Q: How can an antibody grip a helical surface where greasy side chains lie among charged and polar groups that are costly to bury without partners? That is the problem posed by the lactose-specific IIa component of the PTS system from Lactobacillales.

The target sequence: MELGISRDQLTTISMNVILHAGNARDLNMSALDMLAKSDKDYDEIKRKMDSARKEINQAHKLQTDMIQLEANDKEVPFSVLFIHAQDTLMTITSEVMMTEKIVTILKNLEE

The starting antibody Fv: VH: QVQLVQSGAEVKKPGASVKVSCKAFGYTFTKDDIHWVRQAPGQGLEWVGWIDPDKIYTNYAQKFQGRVTMTRDTSISTAYMELSRLRSDDTAVYYCARLNLYLPALDIWGQGTMVTVSS VL: DIQMTQSPSSVSASVGDRVTIACRASESIELYVNWYQQRPGKAPQLLIYAASNLQSGVPSRFSGSGSGTDFTLTINSLQPEDFATYYCQQTSSLTSTFGGGTKLEIK

A: The structures and binding outcomes here are all predictions, with no measurements behind them. H: and L: mark the antibody's heavy and light chains, and unprefixed residues are the target's. Numbering is sequential along each chain. The starting design is the initial running best.

Q: Would one expect H:Tyr57Glu to bind less well than the running best?

A: Yes, weaker binding is expected. In CDR-H2, the tyrosine rests against Lys54, whereas glutamate only grazes Lys54 and Asn57. L:Leu94 also loses contact with Glu55. A complementary charge apparently cannot replace a ring lying along the lysine.

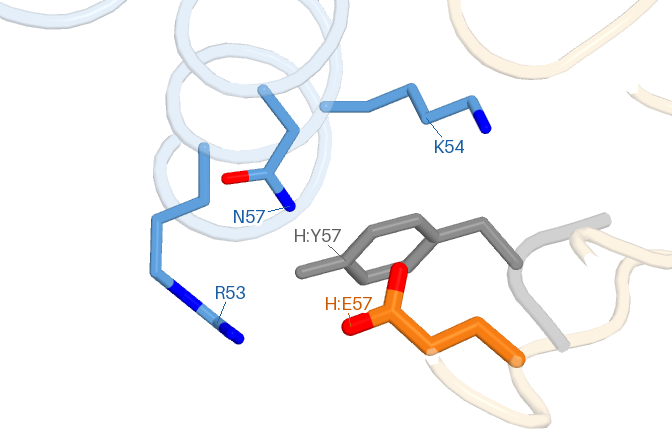
H:Tyr57Glu near Arg53, Lys54 and Asn57, with the old side chain gray, the new one orange and target residues blue. Only one of the repeated predictions is pictured each time, with dashes for its possible hydrogen bonds; a bond that most other predictions lack is treated as absent in the text.

Q: Compare H:Tyr102Phe with the running best: which binds more tightly?

A: The running best, by a wide predicted margin. This CDR-H3 tyrosine contacts Ile13, Leu62 and Asp65, hydrogen-bonds to Asp65 and makes a backbone hydrogen bond to Asn16. The variant has no reliable pose. In this setting, a ring beside Asp65 may need its hydroxyl.

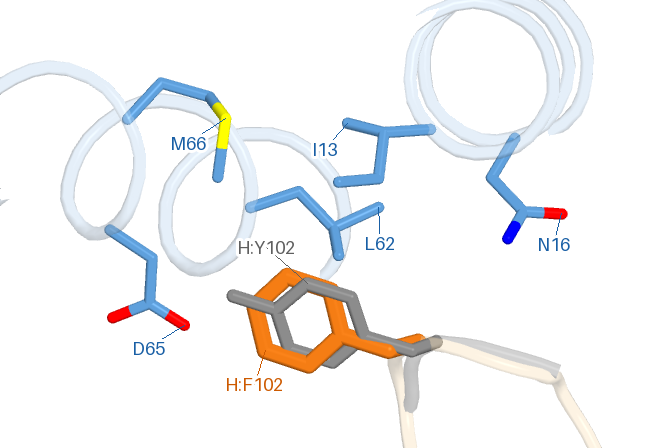
H:Tyr102Phe with Ile13, Asn16, Leu62 and Asp65.

Q: Is H:Leu101Ser plus H:Tyr102Leu a stronger or weaker binder?

A: Much weaker, as modelled. H:Leu101 in CDR-H3 lies against Gln58, Lys61 and Leu62. Serine offers less nonpolar surface, while the neighboring substitution removes the ring and hydroxyl. The variant's placement is uncertain, and this trial cannot divide the blame.

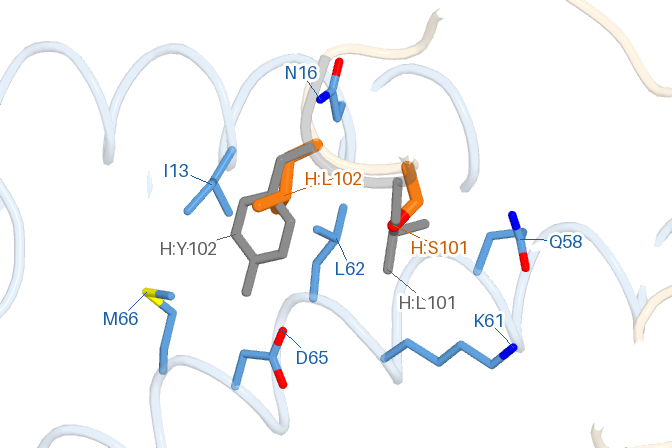
H:Leu101Ser and H:Tyr102Leu, overlaid on the earlier pose, with Ile13, Lys61, Leu62 and Asp65.

Q: Say H:Asp52Gly goes in. Gain, loss or no real change?

A: A large predicted loss. This CDR-H2 aspartate forms salt bridges with Lys54 and Lys61 and a hydrogen bond with Asn57. No dependable pose emerges with glycine, plausibly because the carboxylate is gone and the loop is more flexible.

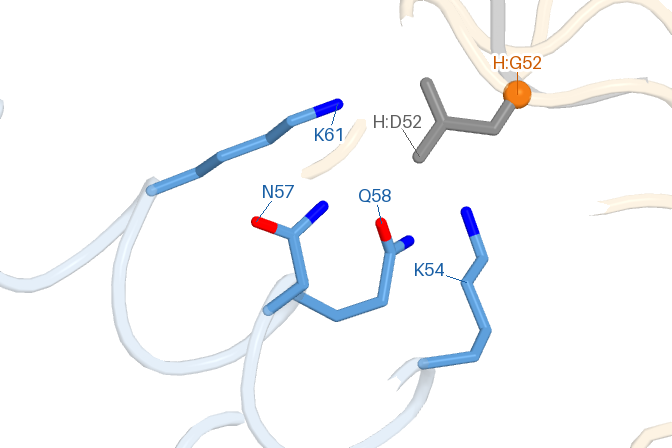
H:Asp52Gly, overlaid on the earlier pose, with Lys54, Asn57 and Lys61.

Q: Is H:Tyr102Leu alone predicted to bind less well than the running best?

A: Yes, far weaker binding is predicted. Leucine cannot supply tyrosine's hydrogen bond to Asp65, which may matter in this design, but the modelled complex is too uncertain to show new contacts.

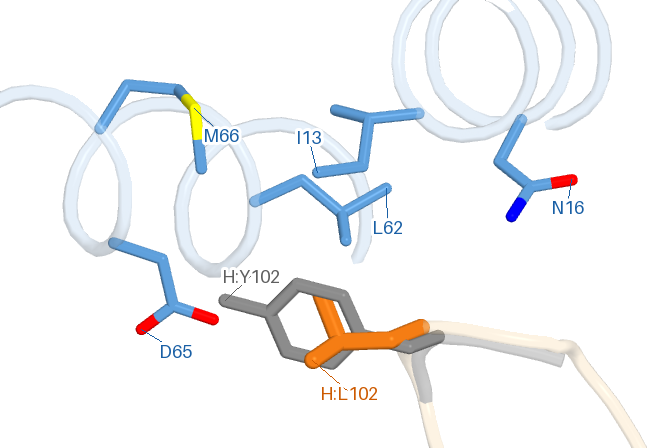
H:Tyr102Leu with Ile13, Leu62 and Asp65.

Q: Which binds more tightly, H:Tyr102Val or the running best?

A: The running best is predicted to be far tighter. Valine is short and branched near the backbone, so it probably cannot span Ile13, Leu62 and Asp65 as tyrosine does. There is no trustworthy pose to confirm that.

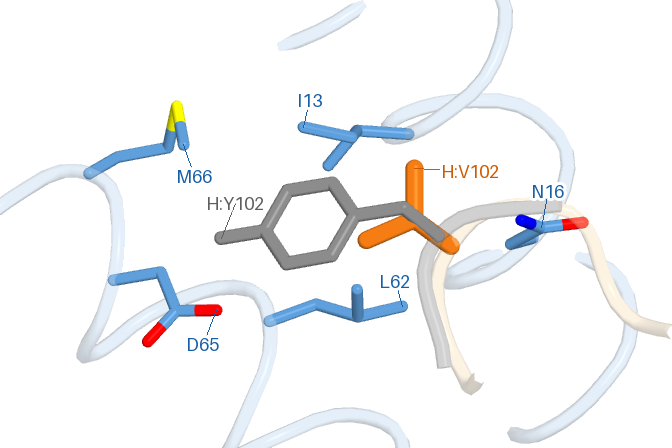
H:Tyr102Val with Ile13, Leu62 and Asp65.

Q: Is L:Tyr32Trp stronger or weaker than the running best?

A: Stronger in the prediction, and it becomes the running best. The CDR-L1 tyrosine touches Leu19 and hydrogen-bonds to the Met15 backbone. Tryptophan gives up that bond but covers Met15, Asn16 and Leu19, suggesting that this patch rewards a broad, flat surface. Elsewhere, L:Leu31 meets Met15, H:Lys55 meets Asn57, and H:Leu101 gains a backbone hydrogen bond to Asn16.

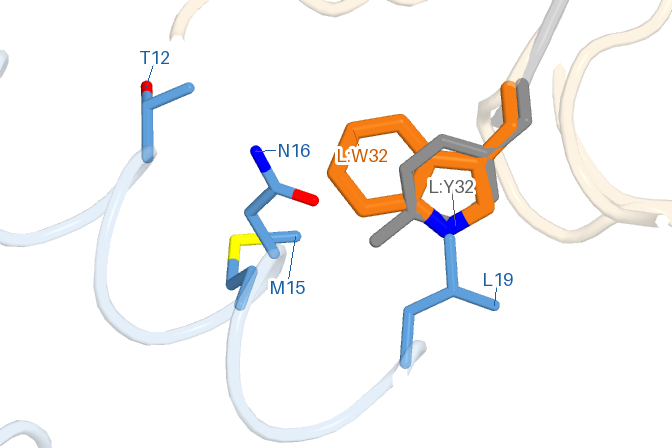
L:Tyr32Trp with Thr12, Met15, Asn16 and Leu19.

Q: Suppose L:Leu94Phe is added. Gain, loss or no real change?

A: A predicted loss. In CDR-L3, leucine fits against Ser51, Lys54 and Glu55. Phenylalanine keeps Ser51 and Glu55 but misses Lys54, and H:Lys55 leaves Asn57. The rigid ring seems a poorer match for this spot.

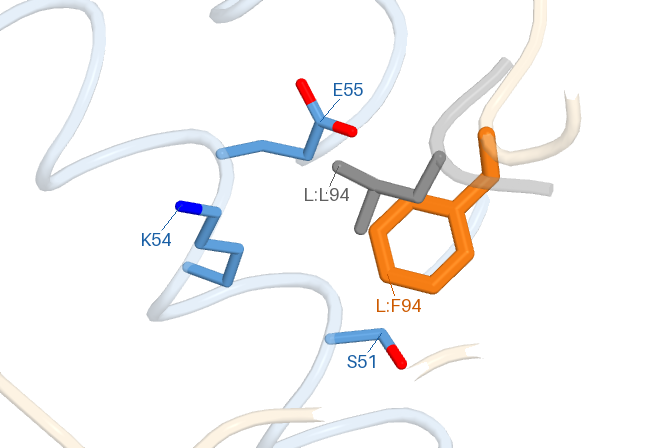
L:Leu94Phe with Ser51, Lys54 and Glu55.

Q: Would H:Tyr57Arg together with L:Trp32Arg be expected to bind less well?

A: Yes, much weaker binding is expected. H:Tyr57 lies against Asp50 and Lys54, and L:Trp32 covers Met15, Asn16 and Leu19. Flexible, charged side chains may replace those rings poorly, but the variant cannot be placed reliably and neither substitution is isolated.

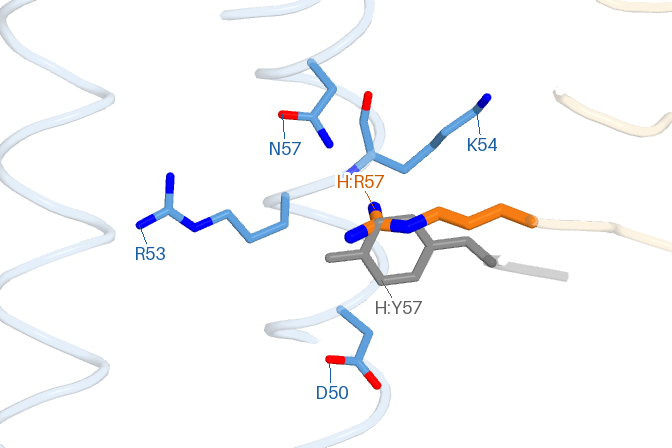
H:Tyr57Arg with Asp50, Arg53, Lys54 and Asn57.

Q: Between L:Trp32Met and the running best, which holds the target more tightly?

A: The running best, by a large computed margin. Methionine retains only Leu19. L:Leu31 loses Met15 and H:Leu101 loses its backbone bond to Asn16, although H:Asp54 picks up Lys61. A slender hydrophobic chain apparently covers too little of the patch.

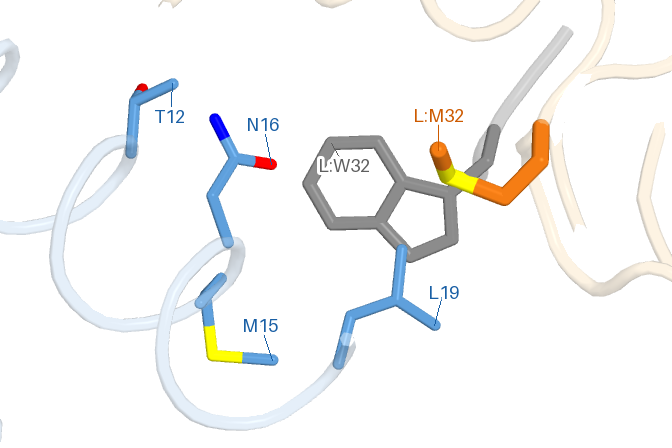
L:Trp32Met with Met15, Asn16 and Leu19.

Q: Does L:Trp32Leu make a stronger or weaker binder?

A: A far weaker one, as predicted. Leucine makes no lasting target contact. The same supporting contacts with Met15 and Asn16 disappear, and H:Tyr102 no longer packs against Asp65. H:Asp54 gains Asn57 and Lys61, and H:Tyr57 gains Arg53, seemingly too little to compensate.

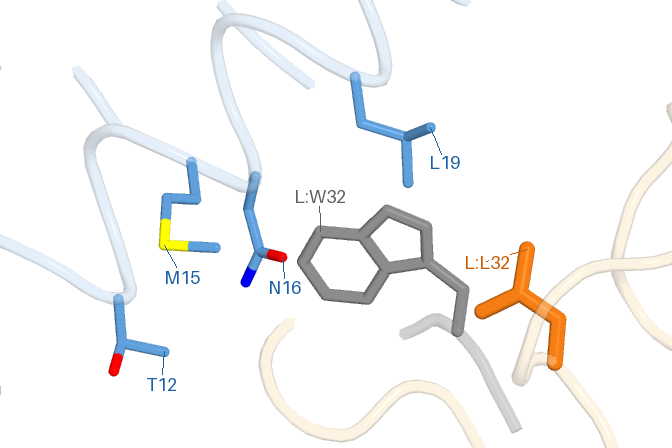
L:Trp32Leu with Met15, Asn16 and Leu19.

Q: Say H:Tyr102Leu goes into the current running best. Gain, loss or no real change?

A: A predicted gain, and it is carried forward. Tyrosine contacts Ile13, Leu62, Asp65 and Met66 and hydrogen-bonds to Asp65; leucine touches only Ile13. Elsewhere, H:Asp33 gains a hydrogen bond to Gln58 and a salt bridge to Lys61, while both it and H:Asp52 lose their bridges to Lys54. H:Tyr57 takes over from H:Lys55 against Asn57.

The local contacts do not explain the gain. The only difference from the earlier trial of this substitution alone is L:Trp32, which may anchor the antibody well enough for the interface to settle differently.

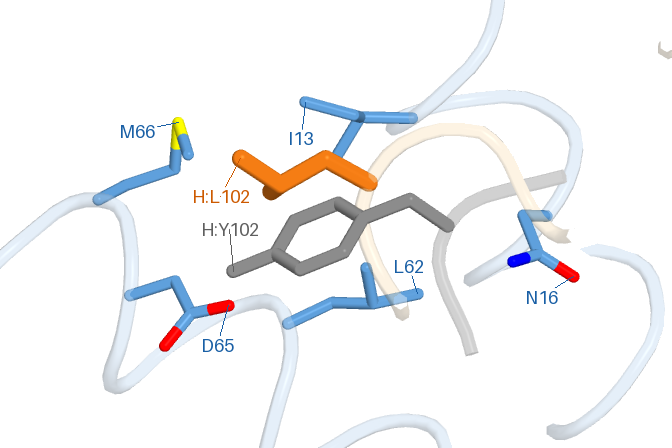
H:Tyr102Leu with Ile13, Leu62, Asp65 and Met66.

Q: Is H:Leu101Lys with L:Ser52Lys stronger or weaker?

A: Stronger, as modelled, so both enter the running best. H:Lys101 keeps leucine's contacts with Lys61 and Leu62 and adds packing and a salt bridge with Asp65, which loses its bridge to H:Lys31. L:Leu94 gains Ser51. Lysine's hydrocarbon stem and charged tip seem suited to this mixed surface. In CDR-L2, neither L:Ser52 nor L:Lys52 steadily touches the target, but the trial does not separate the substitutions' effects.

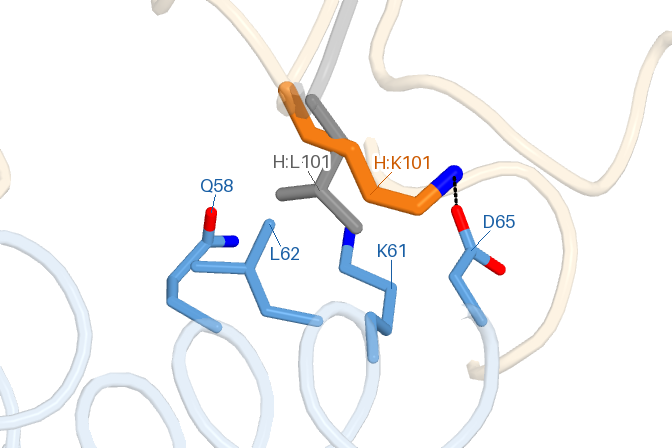
H:Leu101Lys with Lys61, Leu62 and Asp65.

Q: Would L:Leu94Val be expected to bind less well?

A: Yes, a steep drop is expected. Valine is a carbon shorter and may fail to reach across Ser51, Lys54 and Glu55 as leucine does. Its own contacts are unresolved.

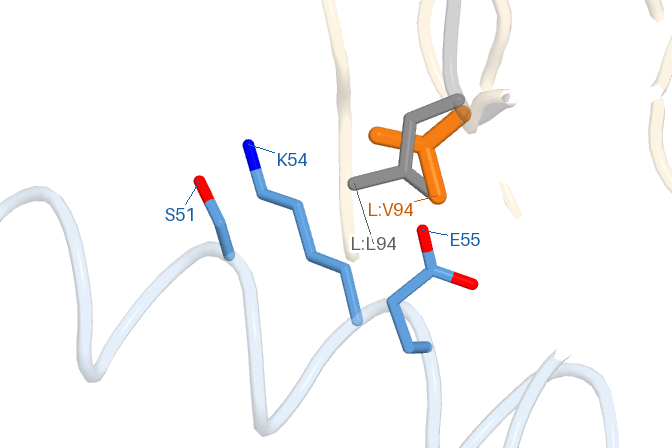
L:Leu94Val with Ser51, Lys54 and Glu55.

Q: Compare H:Lys101Glu with the running best: which is tighter?

A: The running best, by prediction. Glutamate still lies against Lys61 and Leu62, but puts a negative charge beside Asp65, probably turning attraction into repulsion. H:Lys31 recovers its bridge to Asp65, while L:Leu94 loses Ser51.

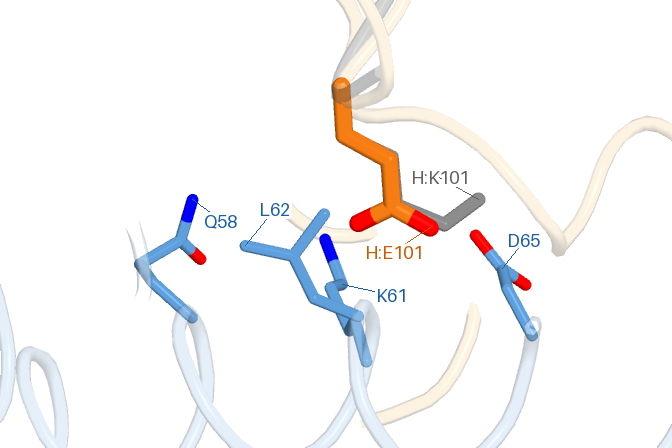
H:Lys101Glu with Lys61, Leu62 and Asp65.

Q: Is L:Trp32Leu stronger or weaker in this background?

A: Far weaker, according to the prediction. Tryptophan now spreads over Thr12, Met15, Asn16 and Leu19, whereas leucine merely brushes Asn16 and Leu19. The broad ring still appears necessary.

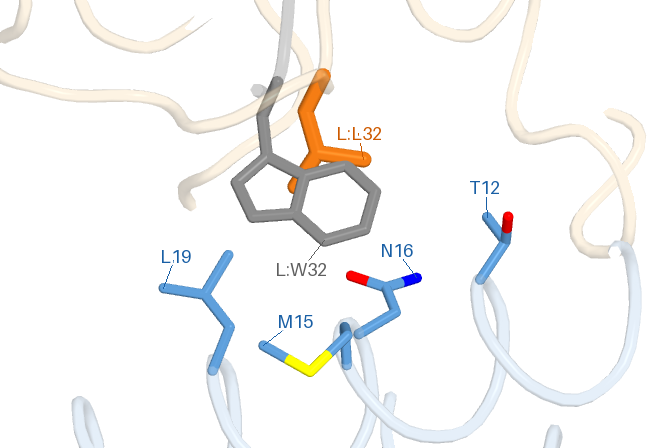
L:Trp32Leu with Thr12, Met15, Asn16 and Leu19.

Q: Suppose L:Ser93Ala is introduced. Gain, loss or no real change?

A: A computed loss. This CDR-L3 serine only skims Asn23, and alanine has no persistent contact. So faint an interaction does not readily explain the result.

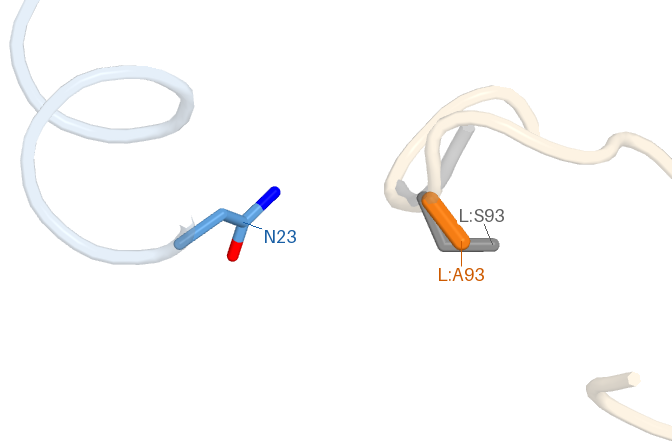
L:Ser93Ala with Asn23.

Q: Which design comes out best overall?

A: The one carrying L:Tyr32Trp, H:Tyr102Leu, H:Leu101Lys and L:Ser52Lys. It is predicted to bind far better than the start, with a confidently modelled interface.

Its sequence: VH: QVQLVQSGAEVKKPGASVKVSCKAFGYTFTKDDIHWVRQAPGQGLEWVGWIDPDKIYTNYAQKFQGRVTMTRDTSISTAYMELSRLRSDDTAVYYCARLNKLLPALDIWGQGTMVTVSS VL: DIQMTQSPSSVSASVGDRVTIACRASESIELWVNWYQQRPGKAPQLLIYAAKNLQSGVPSRFSGSGSGTDFTLTINSLQPEDFATYYCQQTSSLTSTFGGGTKLEIK

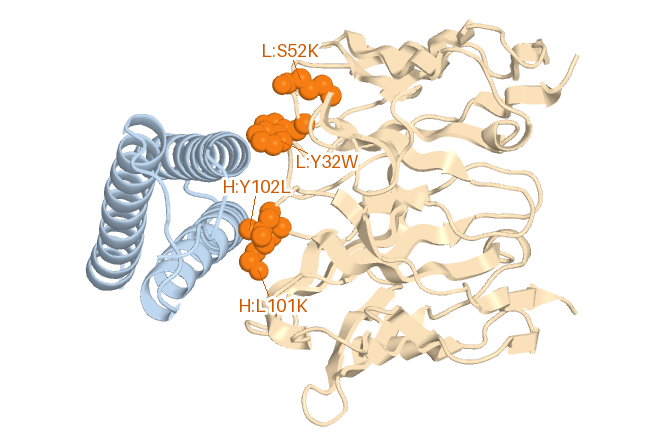
The whole final complex, with the target pale blue, the binder pale orange and side chains that differ from the start as orange spheres.

Q: What does this target want from a binder?

A: The predictions favor a broad aromatic ring, L:Trp32, over Met15, Asn16 and Leu19. Tyrosine does less well there, and methionine or leucine much less well. Around Lys54, they favor H:Tyr57 over glutamate and L:Leu94 over both phenylalanine and valine.

They also favor matched charges: H:Asp33 and H:Asp52 facing Lys61, and H:Lys101 reaching Asp65. Avoid replacing H:Lys101 with glutamate, H:Asp52 with glycine or L:Ser93 with alanine. Against Ile13, the preferred side chain depends on context: H:Leu102 is favored when L:Trp32 is present, and H:Tyr102 when the light chain still carries L:Tyr32.